The target is a DUF3168 domain-containing protein, or possibly one domain of it: MADLQSALFSRLTTALSGSIGTRAYWSKVPQGAAMPYLRMQTVSDPRPEHLGGYDESRITRVQVDVFSRSYAEARAISESIISAVAQPATVAGVKFGRTKAEGPRDLGEDVEGVGYVHRLSLDLLAEHSLA

The starting binder is an antibody Fv with heavy and light chains: VH: DVQLQESGPSLVKPSQTLSLTCSVTGDSITSGVWSWIRKFPGNRLEYMGFVGLSGYTYYNPSLKSRISITRDTSKNQYYLDLNSVTTEDTATYYCANDPRGYWGQGTLVTVSA VL: DIVLTQSPATLSVTPGNSVSLSCRASQSISDHLHWYQQKSHESPRLLIKYANELESGIPSRFSGSGSGTDFTLSINSVETEDFGMYFCQQDFGPNETFGGGTKLEIK

Backbone model:
């Protein structure tokens, strides 16, 4: 069944497989996950006022955090995310419009048992509909 | 394992563009961060910049108006262009894959009339 | 720019003795300090990453310590192959910088 979460996972891991493999996680990250990885969270998902007809798309705001011990790696990955979502595409039964990106913001911190971890945070405004 | 090798001219005249190639084997340059670093006479090292995934580049602010780092993913190569060189750009130039500590052998470029 | 100041500039030591090399950052870089060795006509060789993590293949006589602004590379029982230049390098921010180096030479 097509949905935004599965389609965005597929889109990002396909674009970034050489750096993150399949390490893109919705909401909760496994303990001890290898870096670099992504964490994705739905921030807002407003429903359109009318259903059916021509205007069935909606815009979901998704926060995507890039985690890495290397600033350069985290920055390169964040810019790749922005590039990967910029143009419309159909992925896994979901039709994406042009996705706006806000950020990145540097929200890194020291993590007990690991050391300093860079977290570059993006908000993606993903316009999408069923294909 | 990853191997990097620099190539290009060893002598460049002042005001010209210094152009170098880094050839990479053992990994794809579409993954990771690929850098240029130079070592001046007197052992001072300077980070010049990188090209990363999707072609994103970062340049040392001291070089920003003169430097360009590009890549050709079909050849698995990335490049340094440094414009308007002077004798102060005489250095050994290294390509490197920063997070993993792999460096090329280095190539000495002399800027001289 | 984050300035890395290495001291001493030159360190003379008799093989078999132990030494410590200092690197001080102009602002906190947490543990994002790396140590390299460079011998004449060779590329830099990574010894220690993230202040205290020994790189694979590097002898255990090398160790690193410190966090924040003050960092130390220690060589326990220096061997003849250890003479050369040692650099610290930080990658905490986008503009990576190197220290000026310490020359380790035979006394």
């Amino acid at each position: 069944m097509a949905d935004l979460q599965s389609a965005l996972f597929s889109r990002l891991t396909t674009a970034l497989s050489g750096s993150i493999g399949t390490r893109a996680y919705w909401s909760k990250v496994p303990q001890g996950a290898a870096m670099p990885y992504l964490r994705m969270q739905t921030v807002s998902d407003p429903r359109p006022e009318h259903l059916g007809g021509y205007d069935e798309s909606r815009i979901t705001r998704v926060q995507v955090d890039v985690f890495s011990r290397s600033y350069a790696e985290a920055r390169a990955i964040s810019e790749s995310i922005i590039s990967a979502v910029a143009q419309p595409a159909t992925v896994a039964g979901v039709k994406f419009g042009r996705t706006k990106a806000e950020g990145p913001r540097d929200l890194g911190e020291d993590v007990e048992g690991v050391g300093y971890v860079h977290r570059l945070s993006l908000d993606l405004l993903a316009e999408h509909s069923l294909a | 394992d990853v191997q990097l090798q620099e190539s290009g001219p060893s002598l460049v005249k002042p005001s010209q563009t210094l152009s170098l190639t880094c050839s990479v084997t053992g990994d794809s340059i579409t993954s990771g961060v690929w850098s240029w670093i130079r070592k001046f006479p007197g052992n001072r090292l300077e980070y010049m910049g990188f090209v990363g995934l999707s072609g994103y580049t970062y340049y040392n602010p001291s070089l920003k108006s003169r430097i360009s780092i590009t890549r050709d993913t079909s050849k698995n190569q990335y490049y340094l262009d440094l414009n308007s060189v002077t004798t102060e750009d005489t250095a050994t130039y290294y390509c490197a894959n920063d997070p993993r500590g792999y460096w090329g052998q280095g190539t000495l470029v002399t800027v001289s009339a | 720019d984050i300035v890395l100041t290495q001291s001493p500039a030159t360190l003379s030591v008799t093989p078999g003795n132990s030494v410590s090399l200092s690197c001080r950052a102009s602002q906190s870089i947490s543990d994002h300090l790396h140590w390299y060795q460079q011998k004449s006509h060779e590329s830099p060789r990574l010894l220690i990453k993230y202040a205290n993590e020994l790189e694979s293949g590097i002898p255990s006589r090398f160790s690193g310590s410190g966090s924040g602004t003050d960092f130390t590379l220690s060589i326990n029982s220096v061997e003849t192959e250890d003479f050369g230049m040692y650099f610290c390098q930080q990658d905490f921010g986008p503009n990576e910088t190197f220290g000026g180096g310490t020359k380790l030479e035979i006394k």

The heavy chain faces a helical patch of the target, around Gly18 and from Ala72 to Ser80. The light chain faces the Arg69 loop, neighboring Tyr71, and the strand residues Asp110, Tyr116 and His118. Numbering is sequential along each chain and follows no antibody scheme. All structures and binding outcomes here are computed predictions, and none comes from an assay.

The starting binder is our first working design, and the first candidate adds heavy Ser54Thr/light Ser30Val. Heavy Ser54 hydrogen-bonds to target Ser80, while light Ser30 hydrogen-bonds to target Asp110 and rests against Tyr116. As long as this pair is included, the binder is predicted to fall far behind the working design. No reliable pose emerges. Valine cannot donate serine's hydrogen bond, which may matter, but either mutation could be responsible.

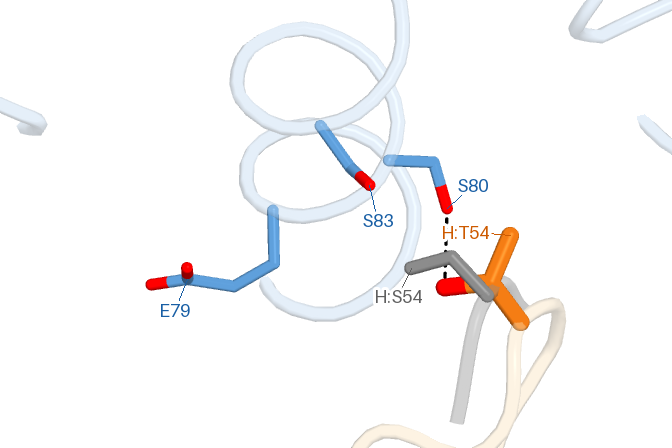
Heavy Ser54Thr near target Glu79, Ser80 and Ser83, with the old side chain gray, the new one orange and target residues blue. Each close-up shows one of several predicted models, with close polar atoms joined by dashes; the discussion ignores those that don't recur across predictions.

Next comes heavy Ser31Asn/Leu53Val. Heavy Ser31 sits against target Gly18, and heavy Leu53 covers target Ser19, Ala76 and Ile77. With these mutations, predicted binding gets worse. The asparagine only grazes Gly18, and the valine keeps a backbone hydrogen bond to Ser80 but loses leucine's packing, probably because it is too short to reach.

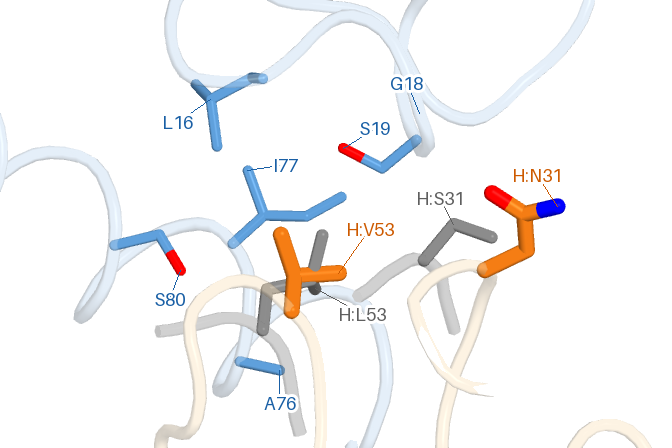
Heavy Ser31Asn/Leu53Val with target Gly18, Ser19, Ala76, Ile77 and Ser80.

Heavy Tyr56Trp/light Phe92Tyr alters two aromatics. Heavy Tyr56 lies across target Arg75, Ala76 and Glu79; light Phe92 meets target Tyr116, and its backbone hydrogen-bonds to His118. The pair renders the binder far less potent in the prediction. Both side chains grow, so crowding is conceivable, but there is no trustworthy pose in which to check.

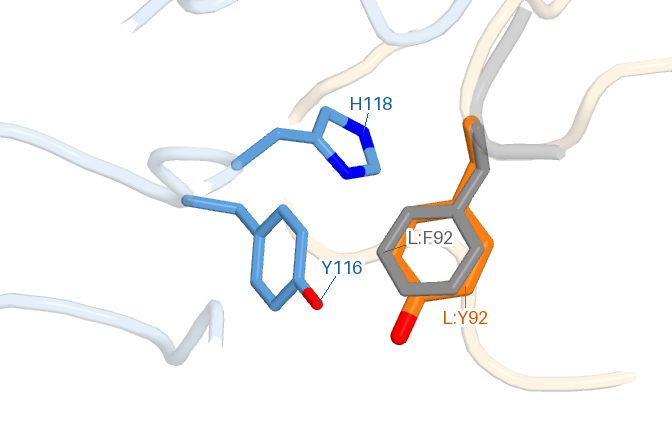
Light Phe92Tyr beside target Tyr116 and His118.

Light His32Asn/Phe92Ile changes both sides of a contact with target Tyr116, which each old residue touches. Light His32 also lies against target Arg69 and hydrogen-bonds to its backbone. Predicted binding is up, and this becomes the working design.

Light Asn32 now hydrogen-bonds to target His118, while light Ile92 keeps the Tyr116 packing without the backbone bond. Light Tyr50 takes over the bond to the Arg69 backbone, and heavy Tyr56 gains one to target Arg75. Heavy Ser54 loses its bond to Ser80, and heavy Val33 leaves Glu73. Smaller side chains may let the whole Fv settle differently, though neither mutation can claim the credit alone.

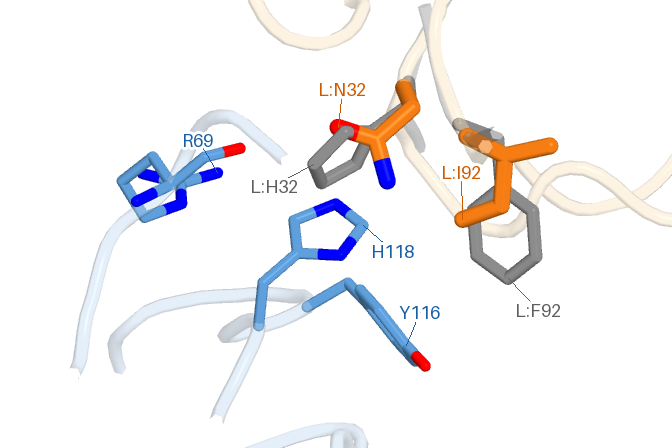
Light His32Asn/Phe92Ile among target Arg69, Tyr116 and His118.

Light Asp31Leu/Asp91Asn removes two negative charges. Light Asp31 forms a salt bridge with target Arg69, hydrogen-bonds to the Tyr116 backbone and touches Gly115 and Tyr116. Light Asp91 only brushes target Tyr71 and His118. With these included, the binder is expected to underperform the working design. The leucine rests on target Val114 and Gly115, the asparagine remains peripheral, and light Asn32 trades His118 for the Arg69 backbone. Light Ser30 and Ile92 gain hydrogen bonds, but these apparently cannot replace the aspartate's polar contacts.

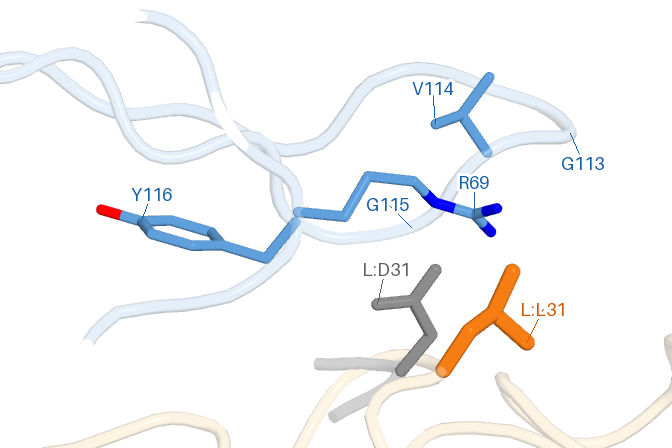
Light Asp31Leu with target Arg69, Val114, Gly115 and Tyr116.

Light Asp31Ile/Gly93Val pairs another replacement of that aspartate with a mutation at a glycine that skims target Tyr71. Here, computed binding gets much worse. The isoleucine touches only target Gly115, the valine finds no lasting partner, and light Asn32 again loses His118. The missing salt bridge is a likely cost. Glycine also permits backbone angles that other residues resist, so the loop may be strained.

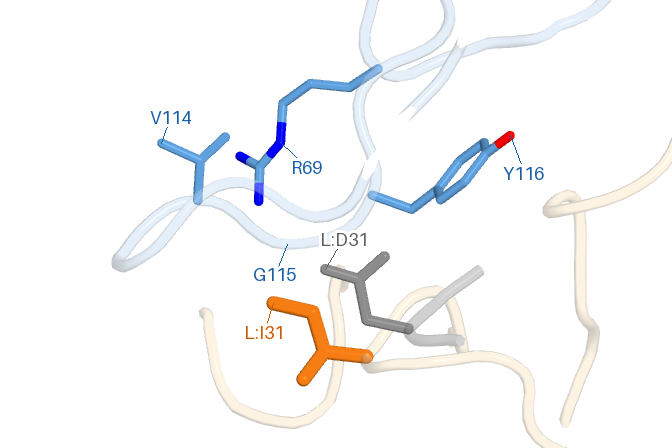
Light Asp31Ile with target Arg69, Val114, Gly115 and Tyr116.

Light Ile92Leu/Gly93Trp changes the isoleucine against target Tyr116 and the glycine near Tyr71. It leaves the binder far less potent in the model. Leucine still meets Tyr116, and tryptophan makes no stable contact. The contacts explain little, although a loop that needs glycine would fit.

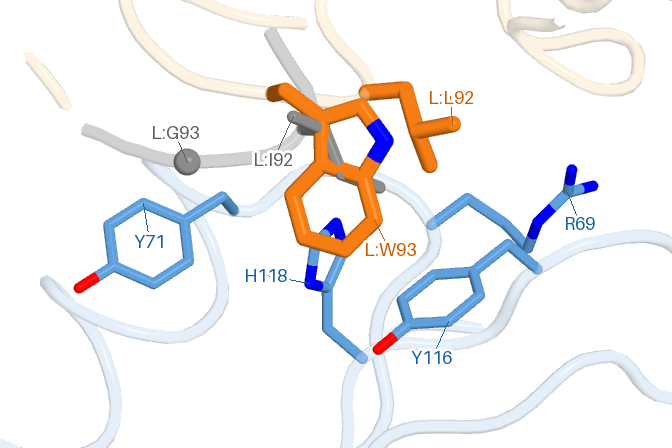
Light Ile92Leu/Gly93Trp near target Arg69, Tyr71, Tyr116 and His118.

Light Ser30Arg replaces the serine that hydrogen-bonds to target Asp110 and touches Tyr116. Predicted binding rises, and the mutation joins the working design. Arginine keeps the Tyr116 contact and forms a salt bridge with Asp110. Because this is the only mutation, the gain belongs to it, most likely through pairing opposite charges.

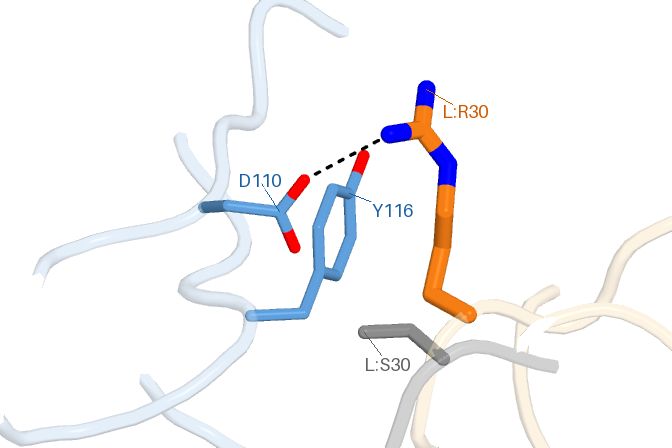
Light Ser30Arg beside target Asp110 and Tyr116.

Heavy Tyr56Met/light Arg30Val replaces that arginine along with the tyrosine that hydrogen-bonds to target Arg75 and lies against Arg75 and Glu79. With both mutations present, the binder is predicted to trail the working design badly. Each new side chain still packs, but the hydrogen bond and the Asp110 salt bridge are gone. Nonpolar contact alone seems a poor substitute beside these charged residues.

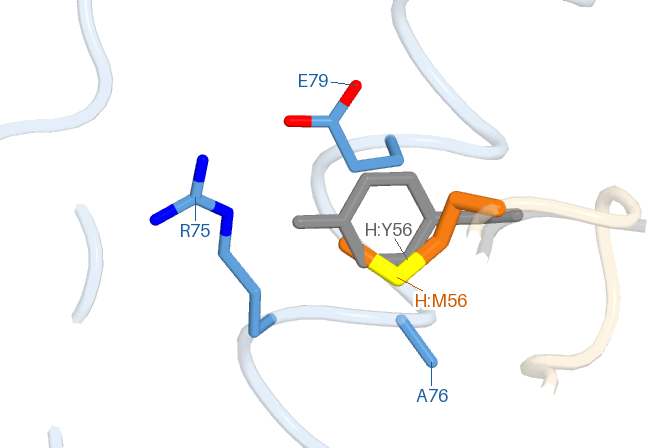
Heavy Tyr56Met against target Arg75, Ala76 and Glu79.

Light Ile92Pro/Gly93Asn returns to the positions facing target Tyr116 and Tyr71. When it comes to this pair, modelled binding drops steeply, and no dependable pose is found. Adding rigid proline while removing flexible glycine could reshape the loop.

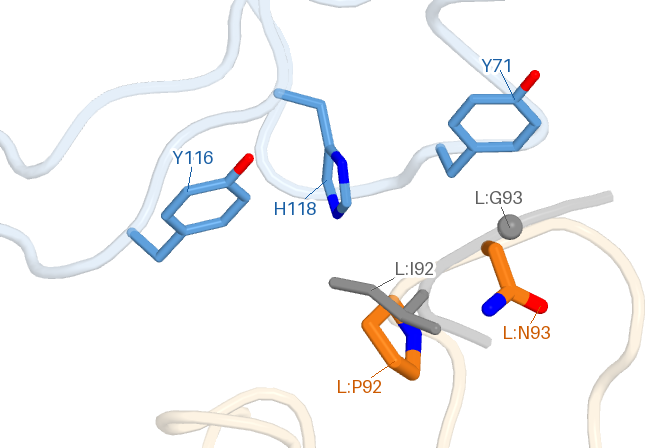
Light Ile92Pro/Gly93Asn near target Tyr71, Tyr116 and His118.

Light Asn32Phe puts a ring in place of the amide that hydrogen-bonds to target His118. It renders the binder far weaker in the prediction. Phenylalanine does contact Tyr116 and His118, but it cannot make the hydrogen bond, and light Asp31 and Ile92 both lose hold of Tyr116. The ring probably displaces its neighbors, so a new contact can cost more than it brings.

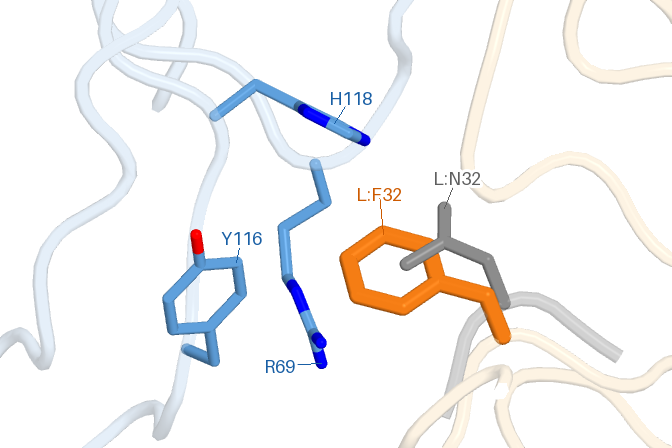
Light Asn32Phe among target Arg69, Tyr116 and His118.

Heavy Gly32Lys/Arg100Lys changes two residues with no regular target contact. Computed binding is up against the working design, and both mutations are carried forward. Heavy Lys32 reaches the backbone of target Gly18 and hydrogen-bonds to it, while heavy Lys100 stays out of contact. The new bond is the likelier explanation, but neither mutation is tested alone.

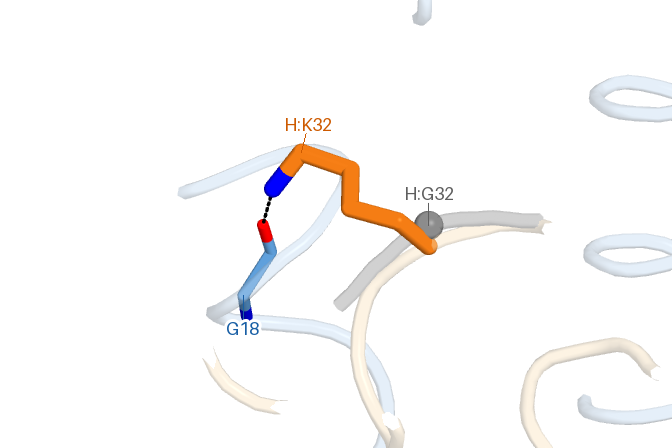
Heavy Gly32Lys beside target Gly18.

Heavy Leu53Phe/Ser54Thr enlarges the leucine against target Ala76, Ile77 and Ser80, and the serine against Ser80. As long as these are included, the binder is expected to lag the working design. Phenylalanine spreads across target Ser19, Glu73, Ala76 and Ile77, and threonine hydrogen-bonds to Ser80. These added contacts do not explain the decline; the bulkier pair may simply fit less comfortably.

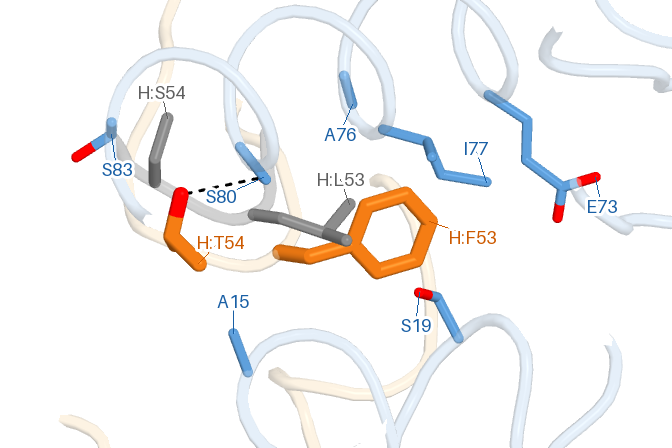
Heavy Leu53Phe/Ser54Thr with target Ser19, Glu73, Ala76, Ile77 and Ser80.

Light Asp31Ser acts alone on the aspartate that pairs with target Arg69 and holds Tyr116. With serine there, predicted binding gets worse. The salt bridge and backbone hydrogen bond disappear, leaving a faint touch on Tyr116, although light Asn32 gains a bond to the Arg69 backbone. Taken with leucine and isoleucine, this suggests that the position needs the carboxylate itself.

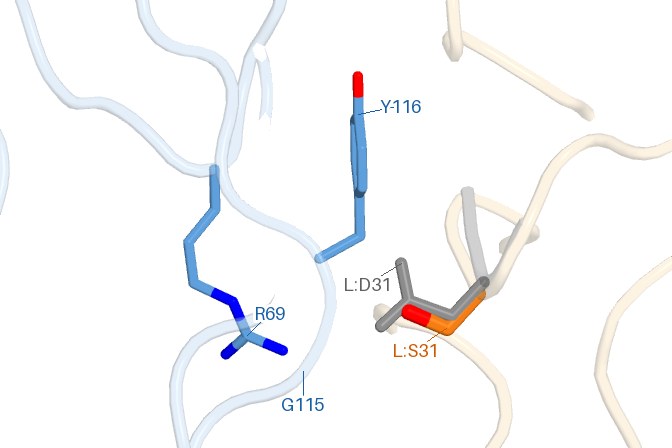
Light Asp31Ser with target Arg69, Gly115 and Tyr116.

Heavy Val33Thr/light Gly93Val changes the valine against target Ala72 and the glycine near Tyr71. The pair makes the binder much less potent in the model, with no convincing pose. A hydroxyl may suit alanine's nonpolar surface poorly. Every candidate replacing light Gly93 also fares far worse, though always with a second mutation present.

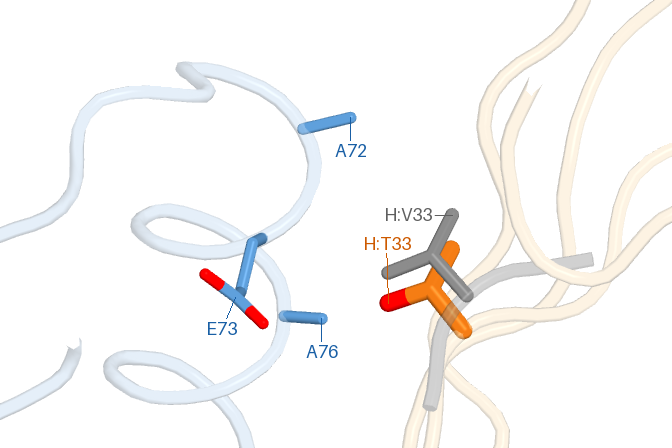
Heavy Val33Thr near target Ala72, Glu73 and Ala76.

Light Asp91Ser/Pro94Phe changes the aspartate that brushes target Tyr71 and His118 and the proline resting on Tyr71. Predicted binding is down against the working design. Serine hardly meets Tyr71, while phenylalanine contacts both Tyr71 and Arg75. Heavy Val33 regains Glu73 and heavy Ser54 its bond to Ser80, but heavy Tyr56 loses its bond to Arg75. The new ring may disturb that arginine, or the loop may miss proline's rigidity.

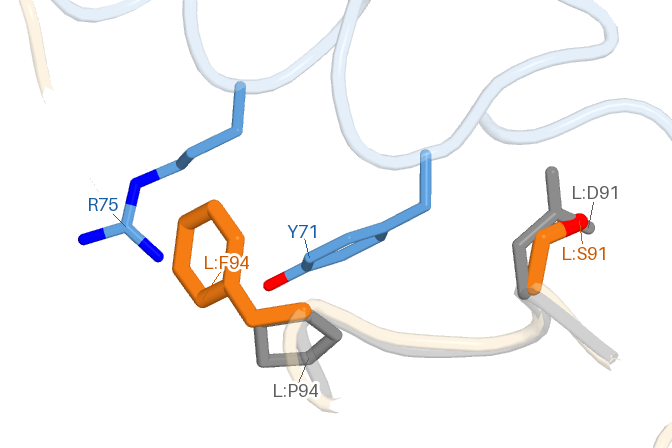
Light Asp91Ser/Pro94Phe beside target Tyr71 and Arg75.

The best design carries heavy Gly32Lys/Arg100Lys and light Ser30Arg/His32Asn/Phe92Ile. It has a confidently modelled interface and is predicted to bind far better than the start: VH: DVQLQESGPSLVKPSQTLSLTCSVTGDSITSKVWSWIRKFPGNRLEYMGFVGLSGYTYYNPSLKSRISITRDTSKNQYYLDLNSVTTEDTATYYCANDPKGYWGQGTLVTVSA VL: DIVLTQSPATLSVTPGNSVSLSCRASQSIRDNLHWYQQKSHESPRLLIKYANELESGIPSRFSGSGSGTDFTLSINSVETEDFGMYFCQQDIGPNETFGGGTKLEIK

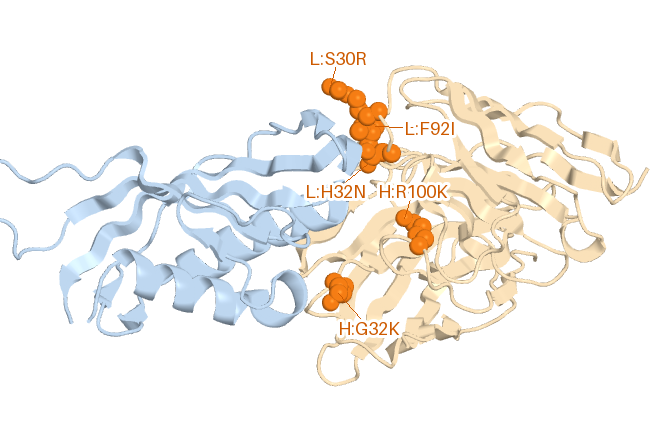
The final complex, with the target pale blue, the binder pale orange and side chains that differ from the start as orange spheres.

Against this target, the predictions favor matched charges and compact side chains on the light chain: arginine at 30 for target Asp110, aspartate at 31 for Arg69 and the Tyr116 backbone, and asparagine at 32 for His118. Light Tyr50 and Glu53 also engage Arg69, while light Ile92 and Pro94 supply nonpolar contact with Tyr116 and Tyr71.

On the heavy chain, they favor a long hydrogen-bond donor at 32 for the target Gly18 backbone, a medium aliphatic residue at 53 over Ala76 and Ile77, and tyrosine at 56 to both pack and bond with Arg75. Heavy Val33 and Phe50 cover Ala72, the small heavy Ser31 and Ser54 meet Gly18 and Ser80, and heavy Asp98 hydrogen-bonds to Ser70.

The clearest things to avoid, each tested alone, are losing the charge at light 31 and placing a bulky nonpolar ring at light 32. Paired mutations also argue, less directly, against valine at light 30, replacing light Gly93, and enlarging side chains merely to add contact.